# Stepwise substitutions in a minibinder against a Haladaptatus HalOD1 domain protein

Target sequence: MHNSPPGQKGTPTRITPEEASSVVSAVVAAVTKDNGTKPETTLYEAIDPDALEDLYEHGRQKVTFEYADHKVTIHPDKTVVASKLST

Starting binder sequence: SNSYKLEPEIEESENEISIYFKVNGKKPPQEIDIDAESEETFEKRLEALKGMVRFIKRRIKKGKLPPGLQITIPKDSPFRERLIKELLKELQ

Co-folded model of the target and the binder:
């Protein structure tokens, strides 16, 4: 397997809780910004968005999942981080 | 339902207990690390977590291959036994 030189490393995209109206909207925004375009895959294919909203309405937790070729992490303070899945 | 298998597994580590809802034996890409808070917030969070398990079951019934789910809670949480019992009941 031949390695090409790596391209420019991207910084993971962050959406703070002040930048979005909900956790679900923050996830979509983080992935859209990191991807450069809105993904064709709906969030519903990856995780139950209603349950995710209910979870963050009532508690603090860390949620990690995969959506639209991204690793998505939602922190206890509702900050969302999205980065491209490697390899 | 008979195309994909949804299997529970409980794993203990030094400080945490995890429940894995594995689909076809694969380690889930979804992970939820919950902390222990008040009884009231736990009840509502437990209802949301149950909804996520039902979501997986519904997708399997429709012939879809959903991602599995891992839920992790501290061993010293007063809610650990209820979490495990209630989430396992959702499989039945």
């Amino acid at each position: 397997m031949h390695n090409s030189p790596p391209g420019q490393k991207g910084t993971p995209t962050r959406i703070t809780p002040e930048e979005a109206s909900s956790v679900v909207s923050a996830v979509v925004a983080a992935v859209t910004k990191d991807n450069g375009t809105k993904p064709e895959t709906t969030l519903y294919e990856a995780i139950d968005p209603d349950a995710l909203e209910d979870l963050y309405e009532h508690g603090r937790q860390k949620v990690t999942f995969e959506y639209a070729d991204h690793k998505v992490t939602i922190h206890p303070d509702k900050t969302v981080v999205a980065s491209k899945l490697s390899t | 339902s008979n195309s994909y298998k949804l299997e529970p597994e409980i794993e203990e580590s030094e400080n945490e207990i995890s429940i894995y809802f594995k689909v076809n034996g694969k380690k889930p890409p979804q992970e939820i690390d919950i902390d222990a808070e008040s009884e009231e917030t736990f009840e509502k969070r437990l209802e949301a977590l149950k909804g996520m398990v039902r979501f997986i079951k519904r997708r399997i019934k429709k012939g879809k291959l959903p991602p599995g789910l891992q839920i992790t809670i501290p061993k010293d949480s007063p809610f650990r036994e209820r979490l495990i019992k209630e989430l396992l009941k959702e499989l039945q």

The target is a HalOD1 output domain-containing protein from an unclassified Haladaptatus, and the sequence may represent a single domain. Its site comprises a strand (K62 to E66), a helical surface (Y44 to A46, A51, L52, D54, L55, H58) and loop residues I47, D48 and G59 to Q61. All complexes described here are computational models, and every binding outcome is a prediction drawn from them, not a measurement.

The 92-residue binder initially pairs its third strand with the target strand, through backbone hydrogen bonds from E31 to target T64 and from D33 to target K62. Its first helix lays K44, R45, A48, L49, M52, F55 and R59 along the helical surface. At each step, a script makes substitutions in the incumbent, the best design so far, against which the result is judged.

## 1. D33E and A48G

Two changes are made to the binder, D33E and A48G, and the predicted outcome is a decline in binding. Strand position 33 keeps its backbone hydrogen bond to target K62. In the helix, A48 rests against target D54 and L55, whereas glycine only grazes target A51 and L55. Binder R45 also leaves target H58, while binder R58 gains a salt bridge to target D48. Glycine removes a methyl group and tends to destabilize helices, making it the likelier cause, though it is not tested alone.

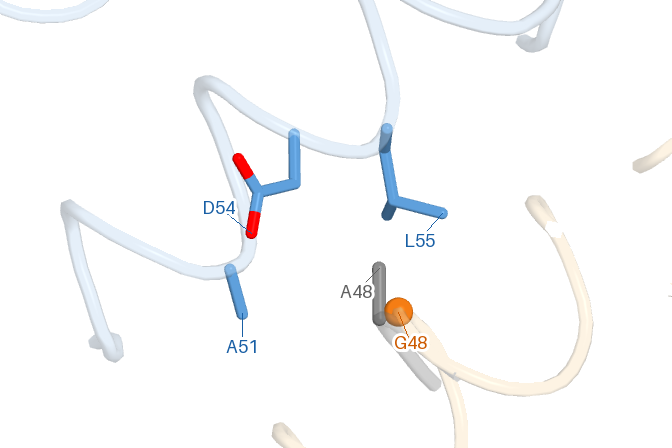
A48G near target A51, D54 and L55, with the old side chain in gray, the new one in orange and target residues in blue. The close-ups each come from a single predicted structure, whose polar contacts are dashed; the text goes by what most predictions agree on, which may be fewer bonds.

## 2. A48Y, L49M and F55Y

Carrying A48Y, L49M and F55Y in its helix, the binder is expected to attach far less firmly. Y48 still touches target L55, but M49 loses that contact, and Y55 gives up the hold of F55 on target Y44, I47 and D48. The pose shifts, separating binder I32 from target L55 and binder R45 from target H58 and G59. A bulky ring replacing the small A48 may pry the helix away.

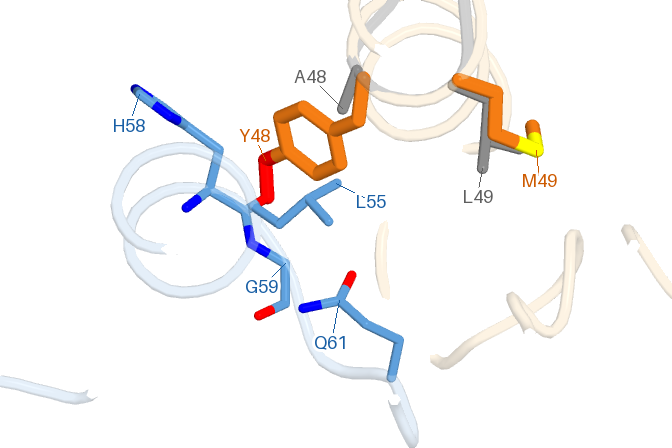
A48Y and L49M with target L55, H58, G59 and Q61, the old binder superposed on the new pose.

## 3. D33E and G51N

The calculations indicate that D33E with G51N favors complex formation. E33 preserves the backbone bond to target K62 and adds side-chain contact with it, as suits a longer acidic residue beside a lysine. N51 brushes target A51 as well as target D48, which G51 already grazes. Replacing a helical glycine could also steady the binder, but the two effects are not separated here. This variant becomes the incumbent.

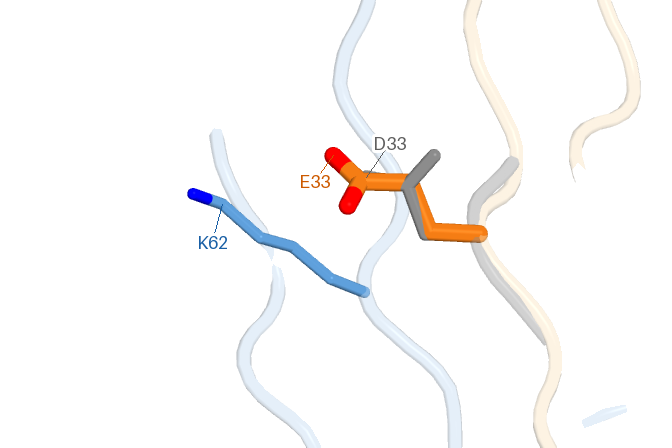
D33E beside target K62.

## 4. E33L and L49I

E33L with L49I likely disfavors complex formation. L33 retains the backbone bond to target K62 but loses the side-chain contact, and I49 meets target L55 just as leucine does. These small differences do not clearly explain the decline. A hydrophobic group beside the lysine or a β-branched residue in the helix could contribute.

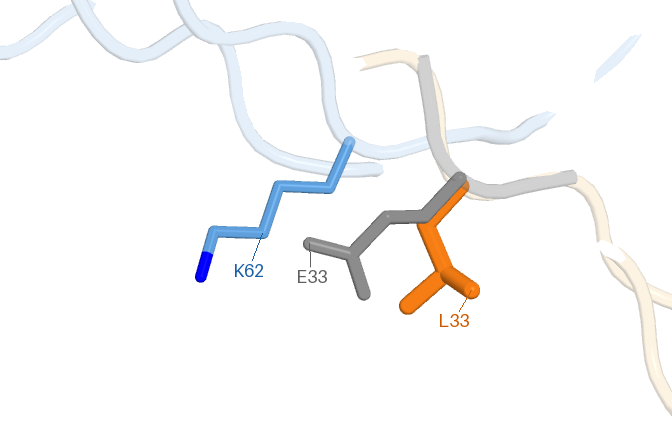
E33L beside target K62.

## 5. I32E, F55Y and R59N

The binder receives I32E, F55Y and R59N, and predicted binding falls sharply. The model cannot place this variant reliably, so its contacts are unknown. In the incumbent, I32 nestles among target L55, Q61 and V63, F55 covers target Y44, I47 and D48, and R59 forms a salt bridge with target E45. Burying a carboxylate in the largely nonpolar niche of I32 is a plausible cause.

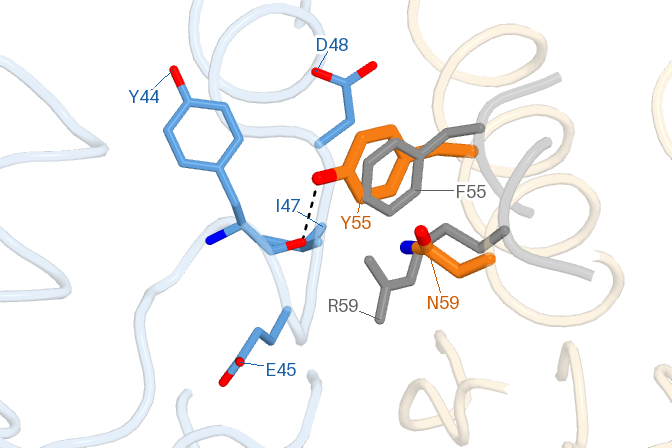
F55Y and R59N with target Y44, E45, I47 and D48.

## 6. E33G and L49R

With E33G and L49R, the binder is predicted to hold the target much less firmly. G33 loses both the backbone bond and the side-chain contact to target K62, consistent with glycine loosening the strand pairing. R49 stays against target L55 and hydrogen-bonds to target Q61 and the backbone of target R60. Binder R45 loses those same bonds, so the new arginine merely takes over existing interactions.

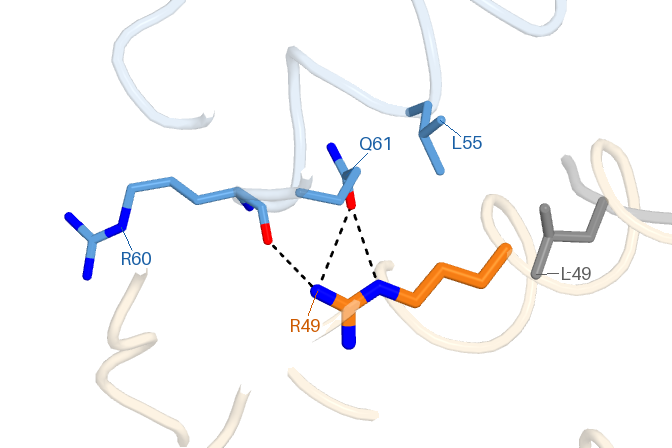
L49R with target L55, R60 and Q61.

## 7. K44H and R45H

In the calculations, K44H with R45H is roughly neutral toward complex formation. H44 keeps the lysine's contact with target H58 and adds a hydrogen bond to it. H45 retains target L55 and the bond to target Q61, but bonds to the backbone of target H58 instead of target R60. Binder I32 loses target Q61, and binder L49 loses target L55. Neither long basic side chain appears essential, and the incumbent stands.

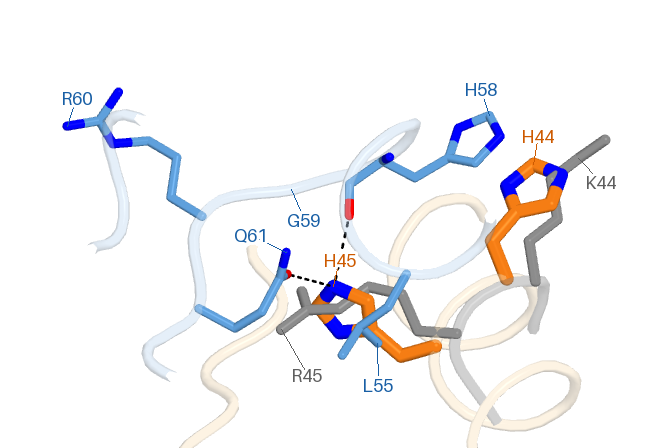
R45H and K44H with target L55, H58, G59, R60 and Q61.

## 8. K44S and M52V

K44S with M52V likely weakens the complex. S44 makes no lasting contact where K44 reaches target H58. M52 lies against target A51 and L52, whereas V52 only skims target Q61, and the binder adopts a different pose. Both substitutions shorten helix side chains, which may leave them unable to reach their partners.

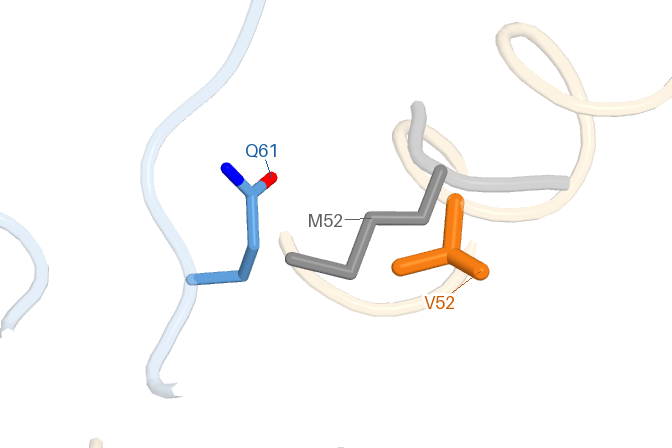
M52V near target Q61, the old binder superposed on the new pose.

## 9. R59H

A single change, R59H, is made to the helix, and predicted binding is essentially unchanged. The salt bridge to target E45 disappears, leaving histidine in faint contact with target Y44 and E45. Meanwhile binder R58 pairs with target D48, and binder I34 meets target Q61. The original bridge either contributes little or is offset by these gains. R59 is retained.

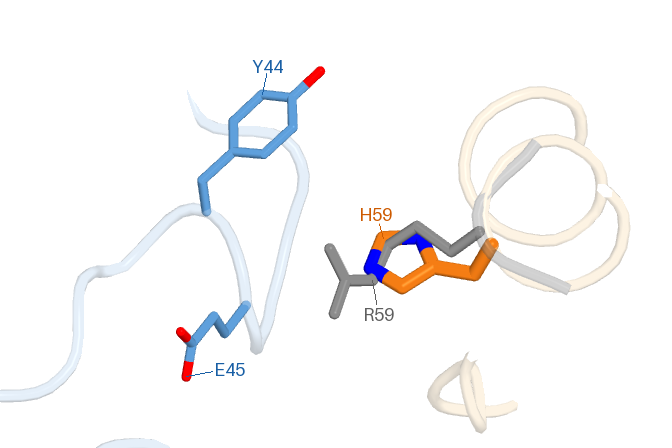
R59H near target Y44 and E45.

## 10. I34F, D35P and F55E

Carrying I34F, D35P and F55E, the binder is expected to attach about as firmly as the incumbent. F34 reaches target L55 and P35 settles against target R60 and Q61, where their predecessors make only glancing contacts. E55 touches and hydrogen-bonds to target Y44, but loses the ring's contact with target I47 and brings negative charge near target D48. Gains around the strand may balance losses in the helix. None of the three is adopted.

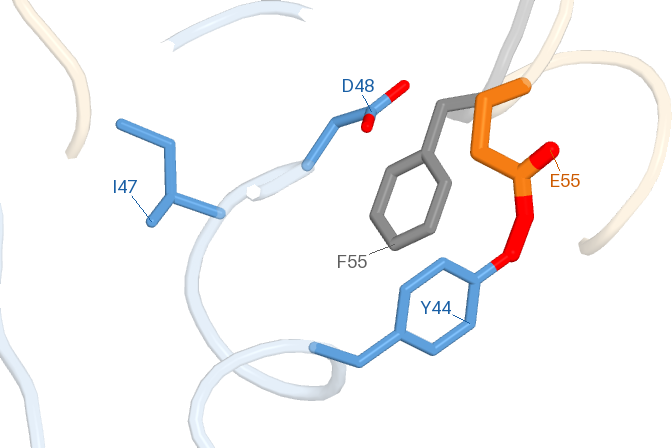
F55E with target Y44, I47 and D48.

## 11. P29T

The calculations indicate that P29T favors complex formation. This loop residue, just before the pairing strand, contacts target E66 in both forms. Elsewhere, binder T41 gains target H58 and binder M52 gains target I47, while binder Q30 loses target F65 and binder I32 and R45 lose target L55. The benefit belongs to P29T, but these exchanges do not readily explain it. Removing proline's backbone constraint may let the strand settle more comfortably. This variant is the new incumbent.

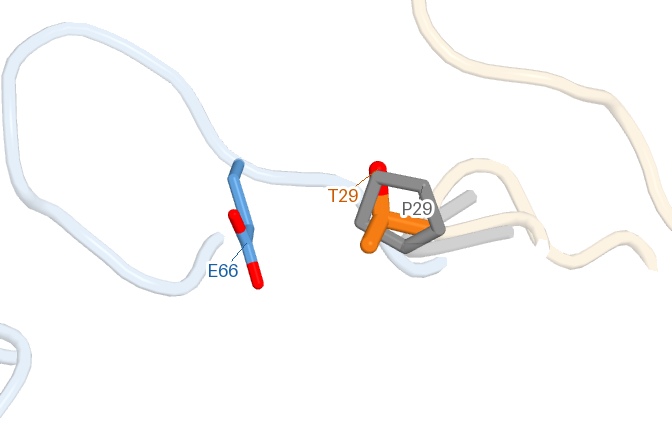
P29T beside target E66.

## 12. I32V, A36G and P67K

I32V, A36G and P67K together likely leave complex formation about unaffected. V32 keeps the isoleucine's contacts with target Q61 and V63, suggesting that a smaller branched hydrophobe suffices. In the loops, G36 loses a marginal contact with target R60, and K67 grazes target E66 rather than target E45 and A46. Binder R45 also withdraws from target H58 and G59. The incumbent is kept.

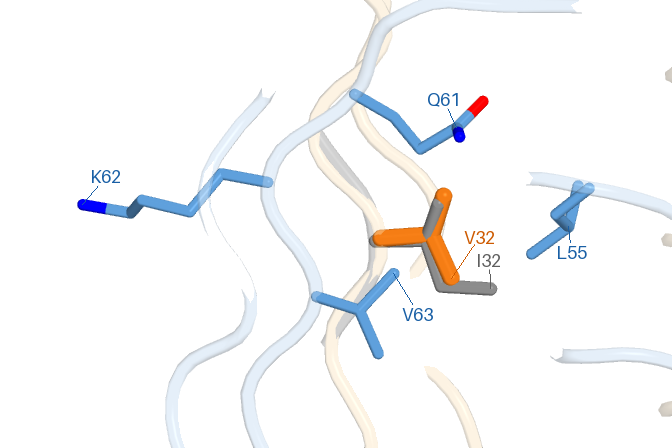
I32V with target L55, Q61, K62 and V63.

## 13. Q30N, E31I and R45L

Three changes are made, Q30N, E31I and R45L, and the predicted outcome is improved binding. Where Q30 makes only light contacts, N30 hydrogen-bonds to the backbone of target A46 and lies against target F65. I31, a residue well suited to strands, maintains the backbone bond to target T64. L45 gives up the arginine's hydrogen bonds to target R60 and Q61 and instead rests on target L55 and H58.

Binder I32 and M52 also close onto target L55, and M52 onto target L52, although a few contacts elsewhere lapse. A more complete nonpolar cluster may underlie the gain, but no substitution is isolated. All three enter the incumbent.

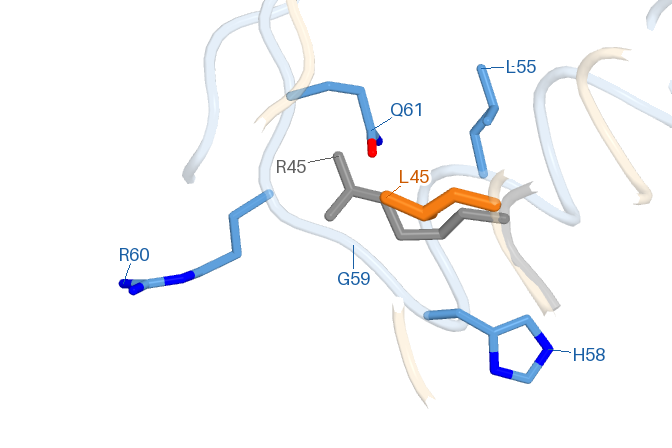
R45L with target L55, H58, G59, R60 and Q61.

## 14. N30S

With N30S in its strand, the binder is predicted to attach with about equal firmness. Serine loses the hydrogen bond to target A46 and only brushes target A46, T64 and F65, while binder R59 gains contact with target E45. The asparagine's bond therefore seems dispensable and is unlikely to account for step 13 by itself. N30 stays.

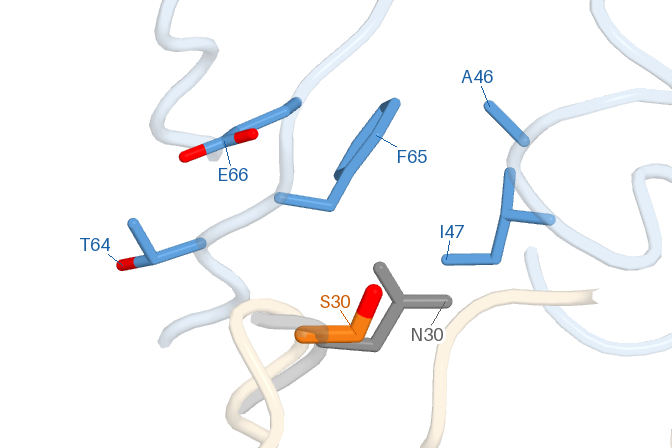
N30S with target A46, I47, T64, F65 and E66.

## 15. E33K and A48E

The calculations find E33K with A48E about neutral toward complex formation. K33 keeps the backbone bond to target K62 without the side-chain contact. E48 retains target L55 and adds contact with target D54, despite their like charges. Position 48 thus accommodates a flexible side chain longer than alanine, and opposite charge does not appear necessary at position 33. Neither substitution is kept.

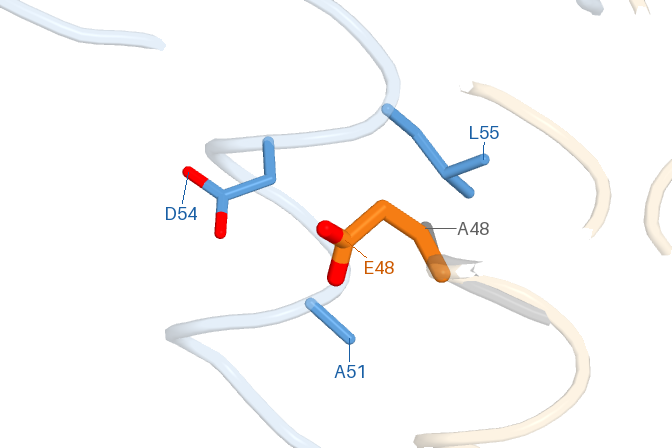
A48E with target A51, D54 and L55.

## 16. E33D

E33D, a return to the starting residue, likely has little effect on complex formation. Again the side-chain contact with target K62 goes and the backbone bond remains. By inference, G51N is the likelier source of the gain in step 3 and A48G of the loss in step 1, although the backgrounds differ. The incumbent retains E33.

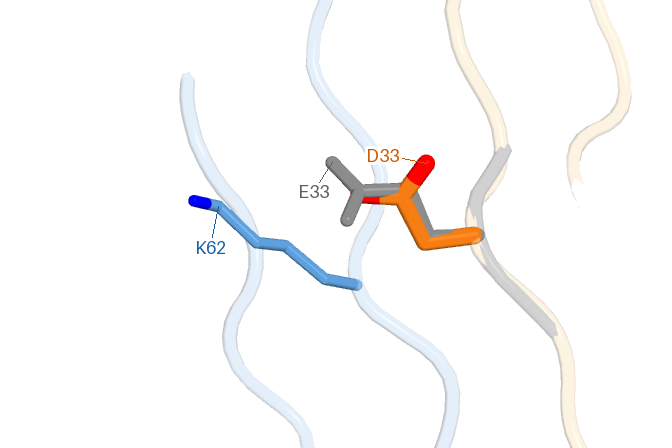
E33D beside target K62.

## 17. F55Y

The helix receives F55Y alone, and the predicted outcome is no appreciable change in binding. Tyrosine preserves the ring's contacts with target Y44, I47 and D48 and adds hydrogen bonds to the backbone of target Y44 and I47. Binder R59 loses its salt bridge to target E45, possibly offsetting them. This tolerance suggests that the large losses in steps 2 and 5 stem mainly from the accompanying substitutions. F55 remains.

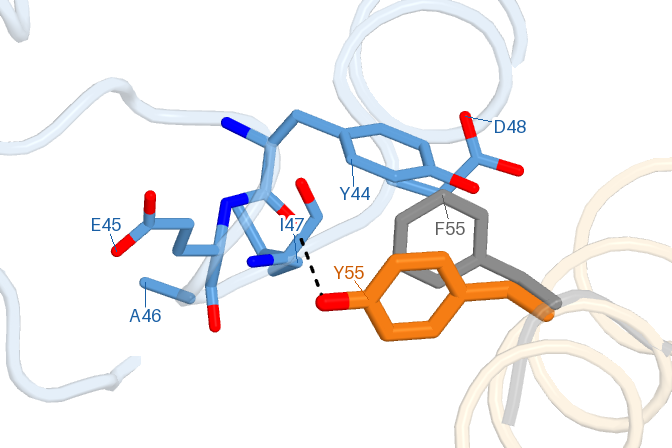
F55Y with target Y44, E45, A46, I47 and D48.

## The resulting design

The best design overall arises at step 13 and carries P29T, Q30N, E31I, D33E, R45L and G51N. It is predicted to bind far better than the starting design, with a confidently modelled interface.

Final binder sequence: SNSYKLEPEIEESENEISIYFKVNGKKPTNIIEIDAESEETFEKLLEALKNMVRFIKRRIKKGKLPPGLQITIPKDSPFRERLIKELLKELQ

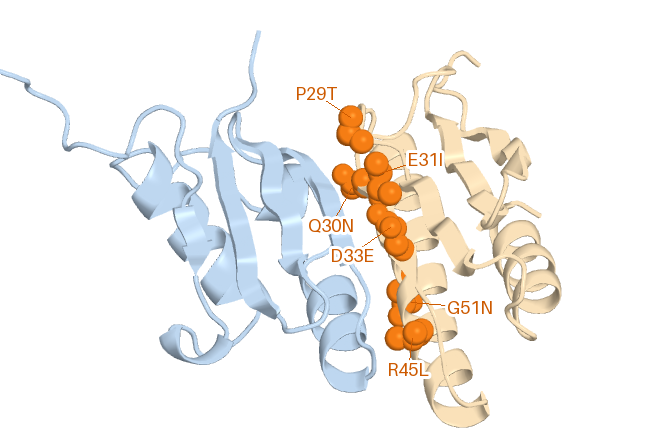
The final complex, with the target in pale blue, the binder in pale orange and side chains that differ from the start as orange spheres.

## What the target wants from a binder

The predictions favor a strand that pairs with target T64 and K62 through the backbone of binder positions 31 and 33. Position 33 accepts glutamate, aspartate or lysine, and position 32 suits isoleucine or valine against target V63. Threonine is preferred to proline at position 29, the one gain traced to a single substitution.

They also favor a nonpolar cluster around target L55, formed by binder I32, L45, A48, L49 and M52, with the long methionine extending to target I47, A51 and L52. Lysine or histidine at binder position 44 reaches target H58, and asparagine appears preferable to glycine at position 51. Phenylalanine or tyrosine at position 55 covers target Y44, I47 and D48, though glutamate is tolerated in one combination. The polar bonds made by binder N30 and R59 are individually replaceable.

The features to avoid, each seen only alongside other substitutions, are glycine at binder position 33 or 48, a bulky ring at 48, an acid at 32, replacement of L49, and short side chains at 44 and 52.